# Side-chain requirements of a minibinder for a HEAT repeat protein

The target was a HEAT repeat domain-containing protein from Enterobacteriaceae, or possibly one domain of it, with the sequence: MLSEIVDRLIALTKEREPSVVIAAALALGEGAPDTSDVVECLMSLTENSEPLIKSAGATALGRLYRRRR

The starting design was a 94-residue minibinder with the sequence: SSEEALREAIKYVKEVVEKLKKGEKVDREAVKRRIREYLEKMNHEDVFEFAGQGIGILSDGGASAAQKRLGVDILALAAARMAVLEREAREAAS

The predicted pose of the binder on its target:
Amino acid sequence: MLSEIVDRLIALTKEREPSVVIAAALALGEGAPDTSDVVECLMSLTENSEPLIKSAGATALGRLYRRRR
Amino acid sequence: SSEEALREAIKYVKEVVEKLKKGEKVDREAVKRRIREYLEKMNHEDVFEFAGQGIGILSDGGASAAQKRLGVDILALAAARMAVLEREAREAAS
């Protein structure tokens, strides 16, 4: 269940619609474990040409690392 | 209880989805407000579980624009609530 939710959120970050990608990225940052798949997904978003997606990826990474402590 | 709030919120979302499938107009802000009220009663884990409702809607290839908007709203509200819960937990620990 939890791992399925994480996998589906990762898939949603690959959608074309920016609002979907941003929402999925932020949900990952606030709720997902800091596994390599999640970190790699969010890192790739920080390289996105769309500034809002780039920002969402960076924000999500920061939240993910803050939660891990 | 958080588990009760989760169950009721899921039931509510399914009711809204059924209205949208019938072409009924839904007050988007009222729906968001109602969902926010449920989220306030949930712990972090249950909020993340509730995000699954938004995922389900957005993963449905037959979902209308209104349904997809609901899915996005659910994810955004869940993320915002989890951020608040994290902030409150940090403040309580300091």
């Amino acid at each position: 269940m939890l791992s399925e939710i994480v996998d589906r959120l990762i898939a949603l970050t690959k959608e074309r619609e920016p609002s979907v990608v941003i929402a999925a990225a932020l949900a990952l940052g606030e709720g997902a474990p800091d596994t390599s798949d999640v970190v790699e997904c969010l890192m790739s978003l920080t390289e996105n040409s769309e500034p809002l997606i780039k920002s969402a990826g960076a924000t999500a990474l920061g939240r993910l690392y803050r939660r891990r402590r | 209880s958080s588990e009760e709030a989760l169950r009721e919120a899921i039931k509510y979302v399914k009711e809204v989805v059924e209205k949208l499938k019938k072409g009924e107009k839904v007050d988007r802000e009222a729906v968001k407000r109602r969902i926010r009220e449920y989220l306030e009663k949930m712990n972090h884990e249950d909020v993340f579980e509730f995000a699954g409702q938004g995922i389900g809607i957005l993963s449905d290839g037959g979902a209308s624009a209104a349904q997809k908007r609901l899915g996005v709203d659910i994810l955004a509200l869940a993320a915002a609530r989890m951020a608040v819960l994290e902030r409150e937990a940090r403040e309580a620990a300091s």

The site on the target was largely helical. Its nonpolar residues included L2, I5, V6, L9 and L12 in one stretch and V20, A23, A24, L26 and A27 in the next, and its charged residues were R8, E15, E17, E30, R63, R66 and R67. Substitutions were made in the binder's third and fourth helices, and each variant was compared with the working design, meaning the best sequence up to that point. All structures and effects on binding were computed, and none was measured.

## The central stretches of helices 3 and 4

L75I/A79Y, both in helix 4, was read as a probable loss in predicted affinity. It moved a branch point next to the backbone at position 75 and replaced a methyl group with a large aromatic side chain at 79. Neither the starting design nor the variant could be placed reliably on the target, so contacts offered no explanation.

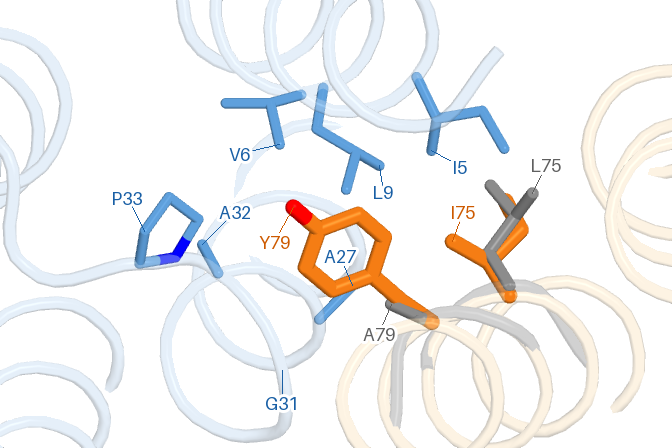
L75I/A79Y is shown near target L9, A27 and G31, with the old binder laid onto the new pose, old side chains in gray, new ones in orange and target residues in blue. The close-ups each come from a single predicted structure, whose polar contacts are dashed; a bond that most other predictions lack is treated as absent in the text.

F48H/A79Y left the binder's modelled hold on the target looser. The same tyrosine was here paired with a smaller, more polar ring at position 48 in helix 3, and the binding mode was again uncertain. Its presence in both variants cast suspicion on A79Y, although it was never tested alone.

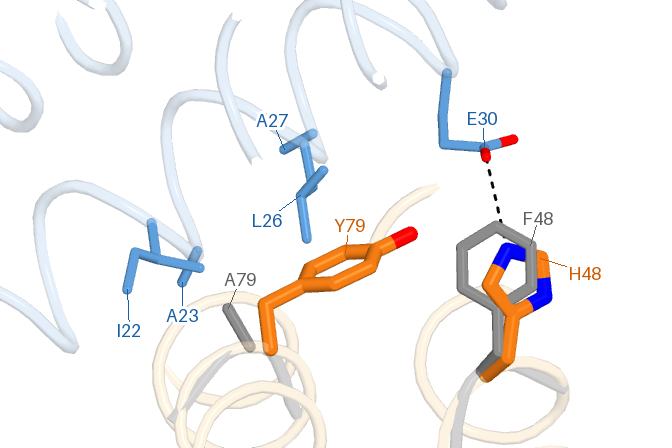
F48H/A79Y is shown near target A23, L26 and E30, with the old binder laid onto the new pose.

G56E/A83S improved predicted binding and became the working design. The complex now had a well-defined arrangement, in which E56 in helix 3 only grazed target R8 and S83 in helix 4 lay just within reach of target E30 and R63. Glutamate favors a helix more than glycine does and complements arginine, while serine suits polar surroundings. Such marginal contacts explained little, however, and neither substitution could be credited separately.

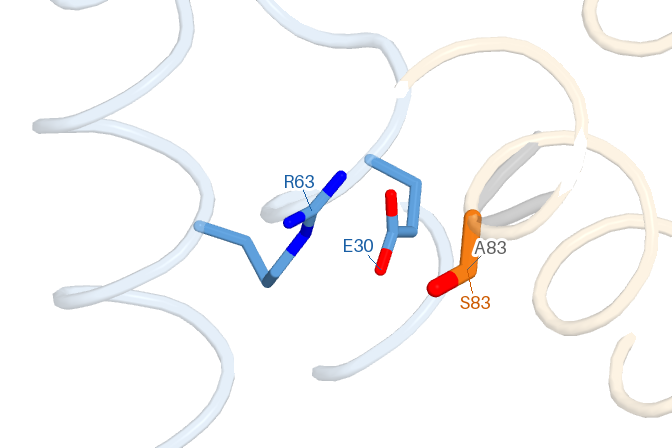
A83S is shown with target E30 and R63.

## Along helix 4

The A79N substitution reduced the computed affinity for the target. A79 had rested against target L26, whereas the asparagine variant had no dependable placement. A short polar amide probably made a poor neighbor for leucine, and asparagine also supports a helix less well than alanine.

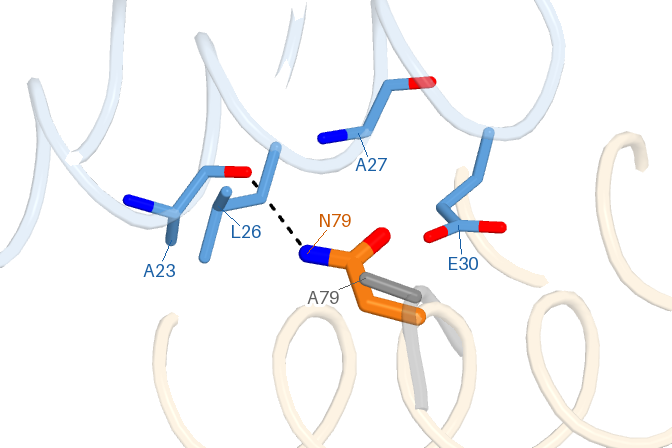
A79N is shown with target A23, L26, A27 and E30.

Against the target, the R90E form was predicted to perform on a par with the working design. Near the end of helix 4, R90 had sat close to the like charges of target R63 and R66, and glutamate replaced that arrangement with a salt bridge to R66. The better charge match brought no evident benefit, perhaps because water screened these side chains, and R90 was retained.

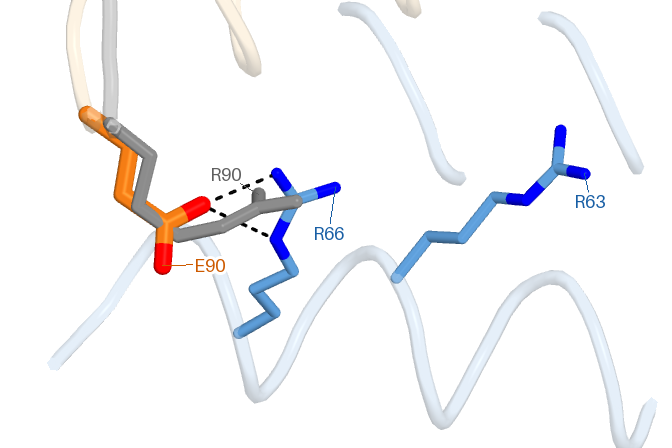
R90E is shown with target R63 and R66.

Relative to the working design, L75F was predicted to bind far worse. L75 had lain against target A23, and with phenylalanine the binder no longer settled into a clear position. Because both side chains are hydrophobic, shape was the likelier cause: a rigid ring may not have fitted so close to the target helix.

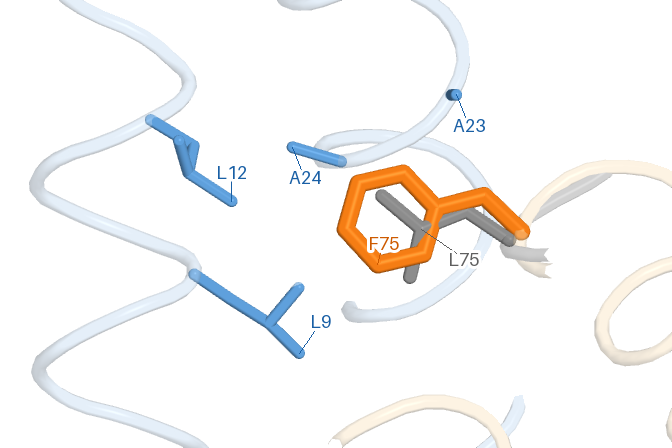
L75F is shown with target L9, L12, A23 and A24, the variant laid onto the earlier design's pose.

## The nonpolar face and the acidic loop

F48V/I55L, both in helix 3, was read as a likely loss in computed affinity. F48 had nestled among target L2, I5, V6, L9, G31 and A32, while I55 had met target I5, R8, L9 and L12. The variant's orientation was unresolved. Valine plausibly could not span the surface covered by the ring, but a contribution from I55L could not be excluded.

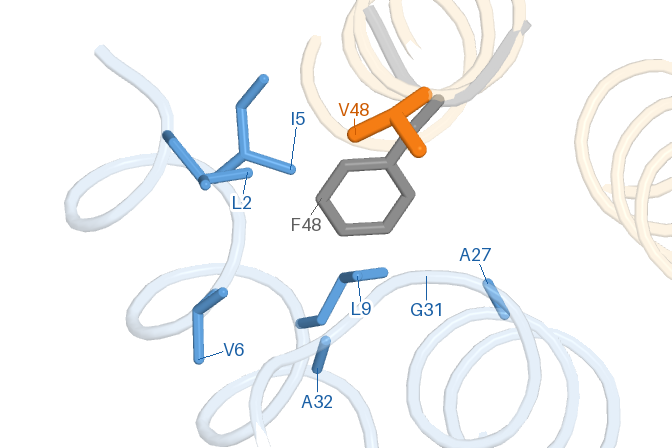
F48V is shown with target L2, I5, V6, L9, G31 and A32, the variant laid onto the earlier design's pose.

A79P left the predicted hold looser than that of the working design. Alanine had touched target L26, but no trustworthy complex emerged with proline. Proline lacks the backbone amide hydrogen needed within a helix, so it probably distorted helix 4 where it crossed the target.

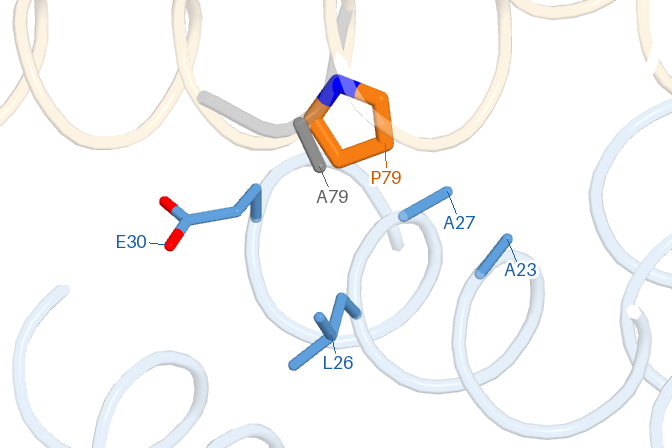
A79P is shown with target A23, L26, A27 and E30, the variant laid onto the earlier design's pose.

K68R improved modelled binding and was carried forward. K68, early in helix 4, had made no lasting contact with the target, whereas arginine formed a salt bridge with E17 in a target loop. Since the charge was unchanged, the gain presumably came from the reach of the guanidinium group and its capacity to pair with a carboxylate.

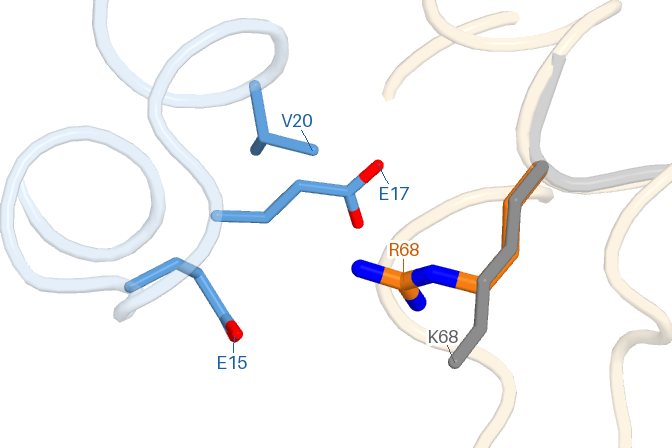
K68R is shown with target E15, E17 and V20.

The I55A substitution greatly enhanced predicted affinity and joined G56E, K68R and A83S in the working design. Isoleucine had contacted target I5, R8, L9 and L12, of which alanine kept only L9. Elsewhere, however, binder E56 now lay against target R8, and binder L75 reached target A24. The bulky, β-branched isoleucine may have propped the proteins apart, so that a small residue well suited to a helix let its neighbors seat more closely.

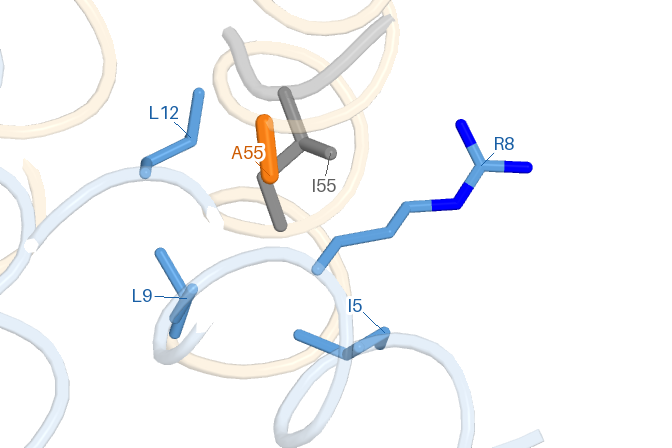
I55A is shown with target I5, R8, L9 and L12.

## Around target L26, E30 and G31

Against the target, the A79W/R90Q form performed far worse than the working design in the predictions. W79 kept the contact with target L26 and extended to target E30, while binder L75 lost touch with target A24. Q90 shed both the packing and the like-charge proximity of R90 to target R66. Given the earlier tolerance of glutamate at 90, the bulky indole was the more likely cause, although this pair did not isolate it.

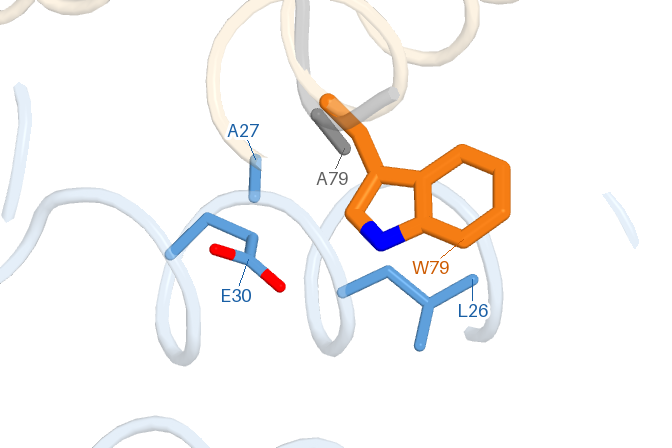
A79W is shown with target L26, A27 and E30.

Compared with the working design, L58V/A79H was expected to bind far worse. In helix 3, V58 still met target L12 and V20, and in helix 4, H79 touched target E30 as well as L26. Binder A55 gained a contact with target R8, but binder L75 withdrew from target L9 and A24. A shorter side chain at 58, a ring at 79, or both may have shifted the helices on the target.

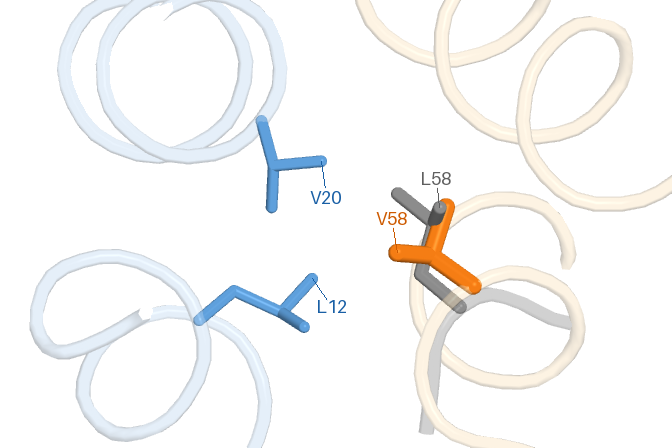
L58V is shown with target L12 and V20.

H44P/F48L was read as a probable large loss in modelled affinity. H44 in helix 3 had formed a hydrogen bond to the backbone of target E30, and F48 had covered the adjoining nonpolar patch. The variant could not be positioned with any certainty. Proline cannot supply that side-chain hydrogen bond and leucine offers less surface than phenylalanine, so either could have contributed.

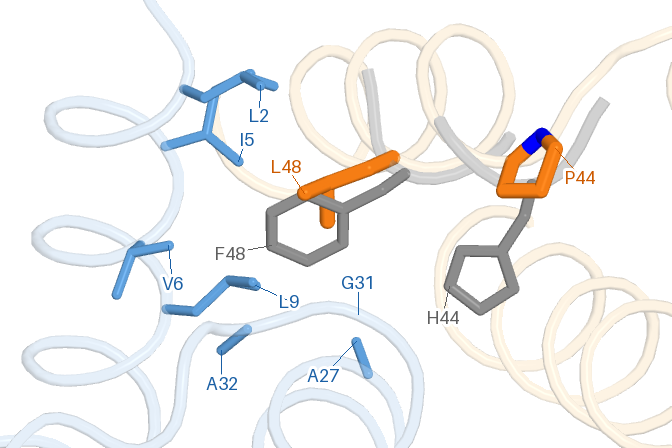
H44P/F48L is shown with target L2, I5, V6, L9, G31 and A32.

A76I left the computed hold on the target about as it was. A76 in helix 4 had no persistent partner, and isoleucine reached target A23, while the neighboring binder residue L75 lost its contact with target A24. One nonpolar contact may simply have been traded for another, and alanine was kept.

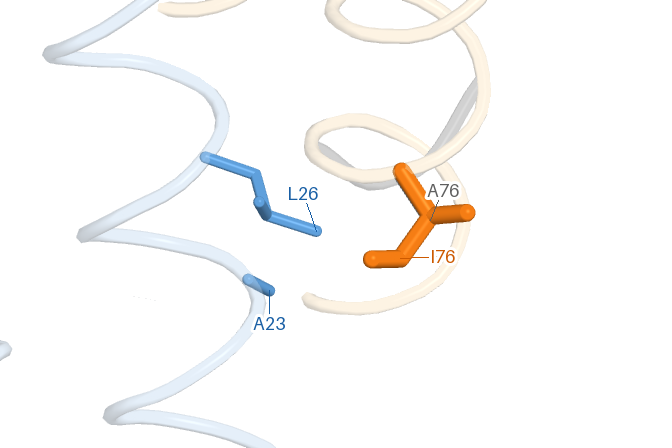
A76I is shown with target A23 and L26.

F48L on its own weakened predicted binding. Leucine retained target L2 and G31 but gave up I5, V6, L9 and A32, and binder A55 also parted from target L9. This supported the inference that the broad phenyl ring was needed to fill the patch. The loss was smaller than with H44P/F48L, suggesting that the proline had carried a cost of its own.

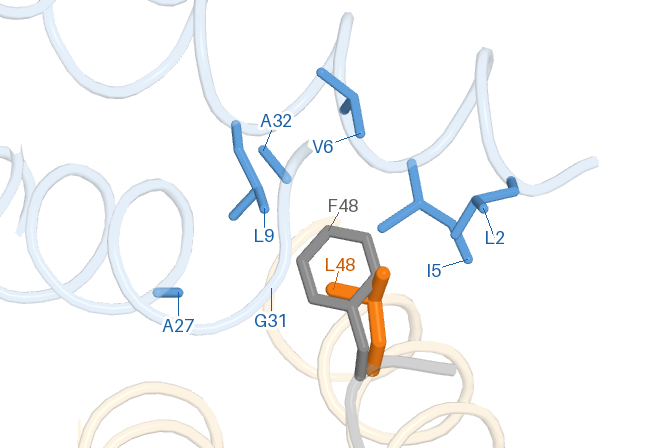
F48L is shown with target L2, I5, V6, L9, G31 and A32.

## The target-facing side of helix 4

The E86A substitution was essentially neutral with respect to predicted affinity and was not adopted. E86 had leaned on target R67, whereas alanine made no sustained contact. Despite the opposite charges, this pairing toward the end of helix 4 apparently contributed little, echoing the result for R90E.

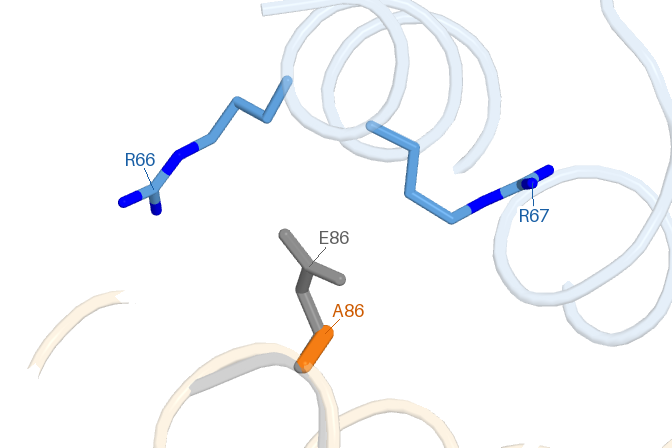
E86A is shown with target R66 and R67.

Against the target, the L75W form was computed to perform far worse than the working design. Leucine had fitted among target L9, A23 and A24, and no convincing binding mode remained with tryptophan. Taken with L75F, this pointed to a confined space that accepted leucine but could not house an aromatic ring.

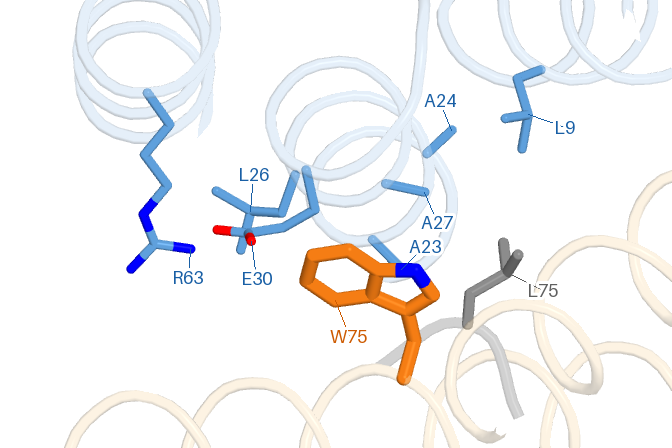
L75W is shown with target residues including L9, A23, A24 and L26.

A79K was predicted to bind about as well as the working design, which therefore kept alanine. Lysine maintained the contact with target L26 and added target E30. Binder S83 gained a hydrogen bond to target R63, while binder L75 lost target A24. Size alone thus did not appear to limit position 79: lysine favors a helix, and its flexible chain could presumably lie along the target leucine with its charge turned away. As with A76I, losing the A24 contact did not necessarily mean weaker predicted binding.

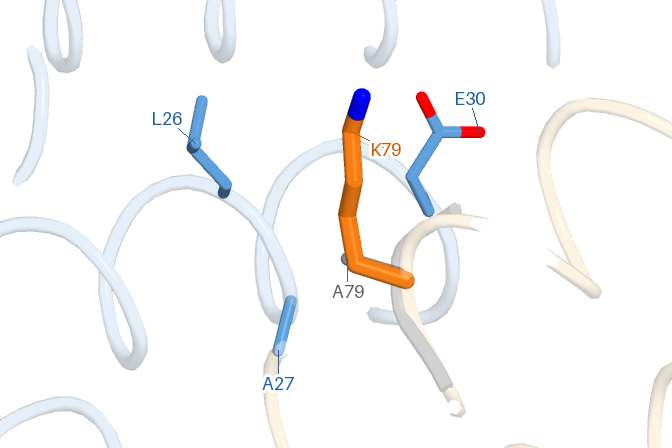
A79K is shown with target L26, A27 and E30.

## The interface as a whole

The best design overall carried I55A/G56E/K68R/A83S. It had a well-defined modelled interface and was predicted to bind far better than the starting design.

Its sequence was: SSEEALREAIKYVKEVVEKLKKGEKVDREAVKRRIREYLEKMNHEDVFEFAGQGAEILSDGGASAAQRRLGVDILALAAARMSVLEREAREAAS

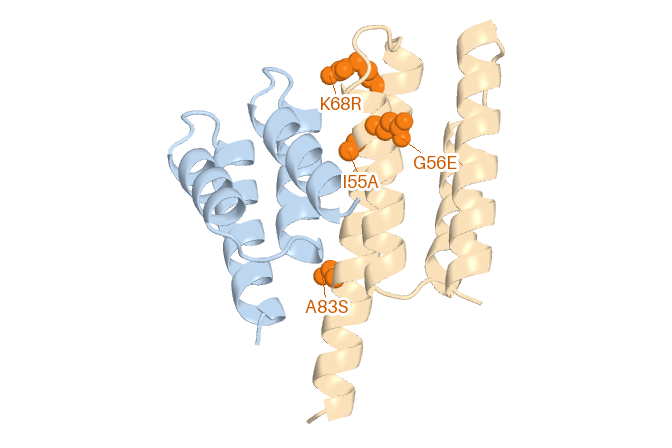
The whole final complex is shown with the target in pale blue, the binder in pale orange and the side chains that differ from the start as orange spheres.

The predictions favored a nonpolar center with closely matched side-chain sizes. This meant phenylalanine at binder position 48 over the patch around target I5, V6 and L9, leucine at 75 against target L9, A23 and A24, and a small alanine at 55. Binder L58 and V72 extended the packing to target V20, M82 lay against target E30 and G31, and H44 bonded to the backbone of target E30, although their individual contributions were not isolated.

Around this center, the predictions favored arginine at 68, which formed salt bridges with target E15 and E17 in the final model, and the combination of E56 and S83. Position 79 accepted alanine or flexible lysine, while the single substitutions at 76, 86 and 90 made little difference. The choices to avoid, on the same computed evidence, were a smaller side chain at 48, a bulky isoleucine at 55, an aromatic ring at 75, and asparagine or proline at 79. Rings at 79 and proline at 44 also appeared unfavorable, though they were seen only alongside other substitutions.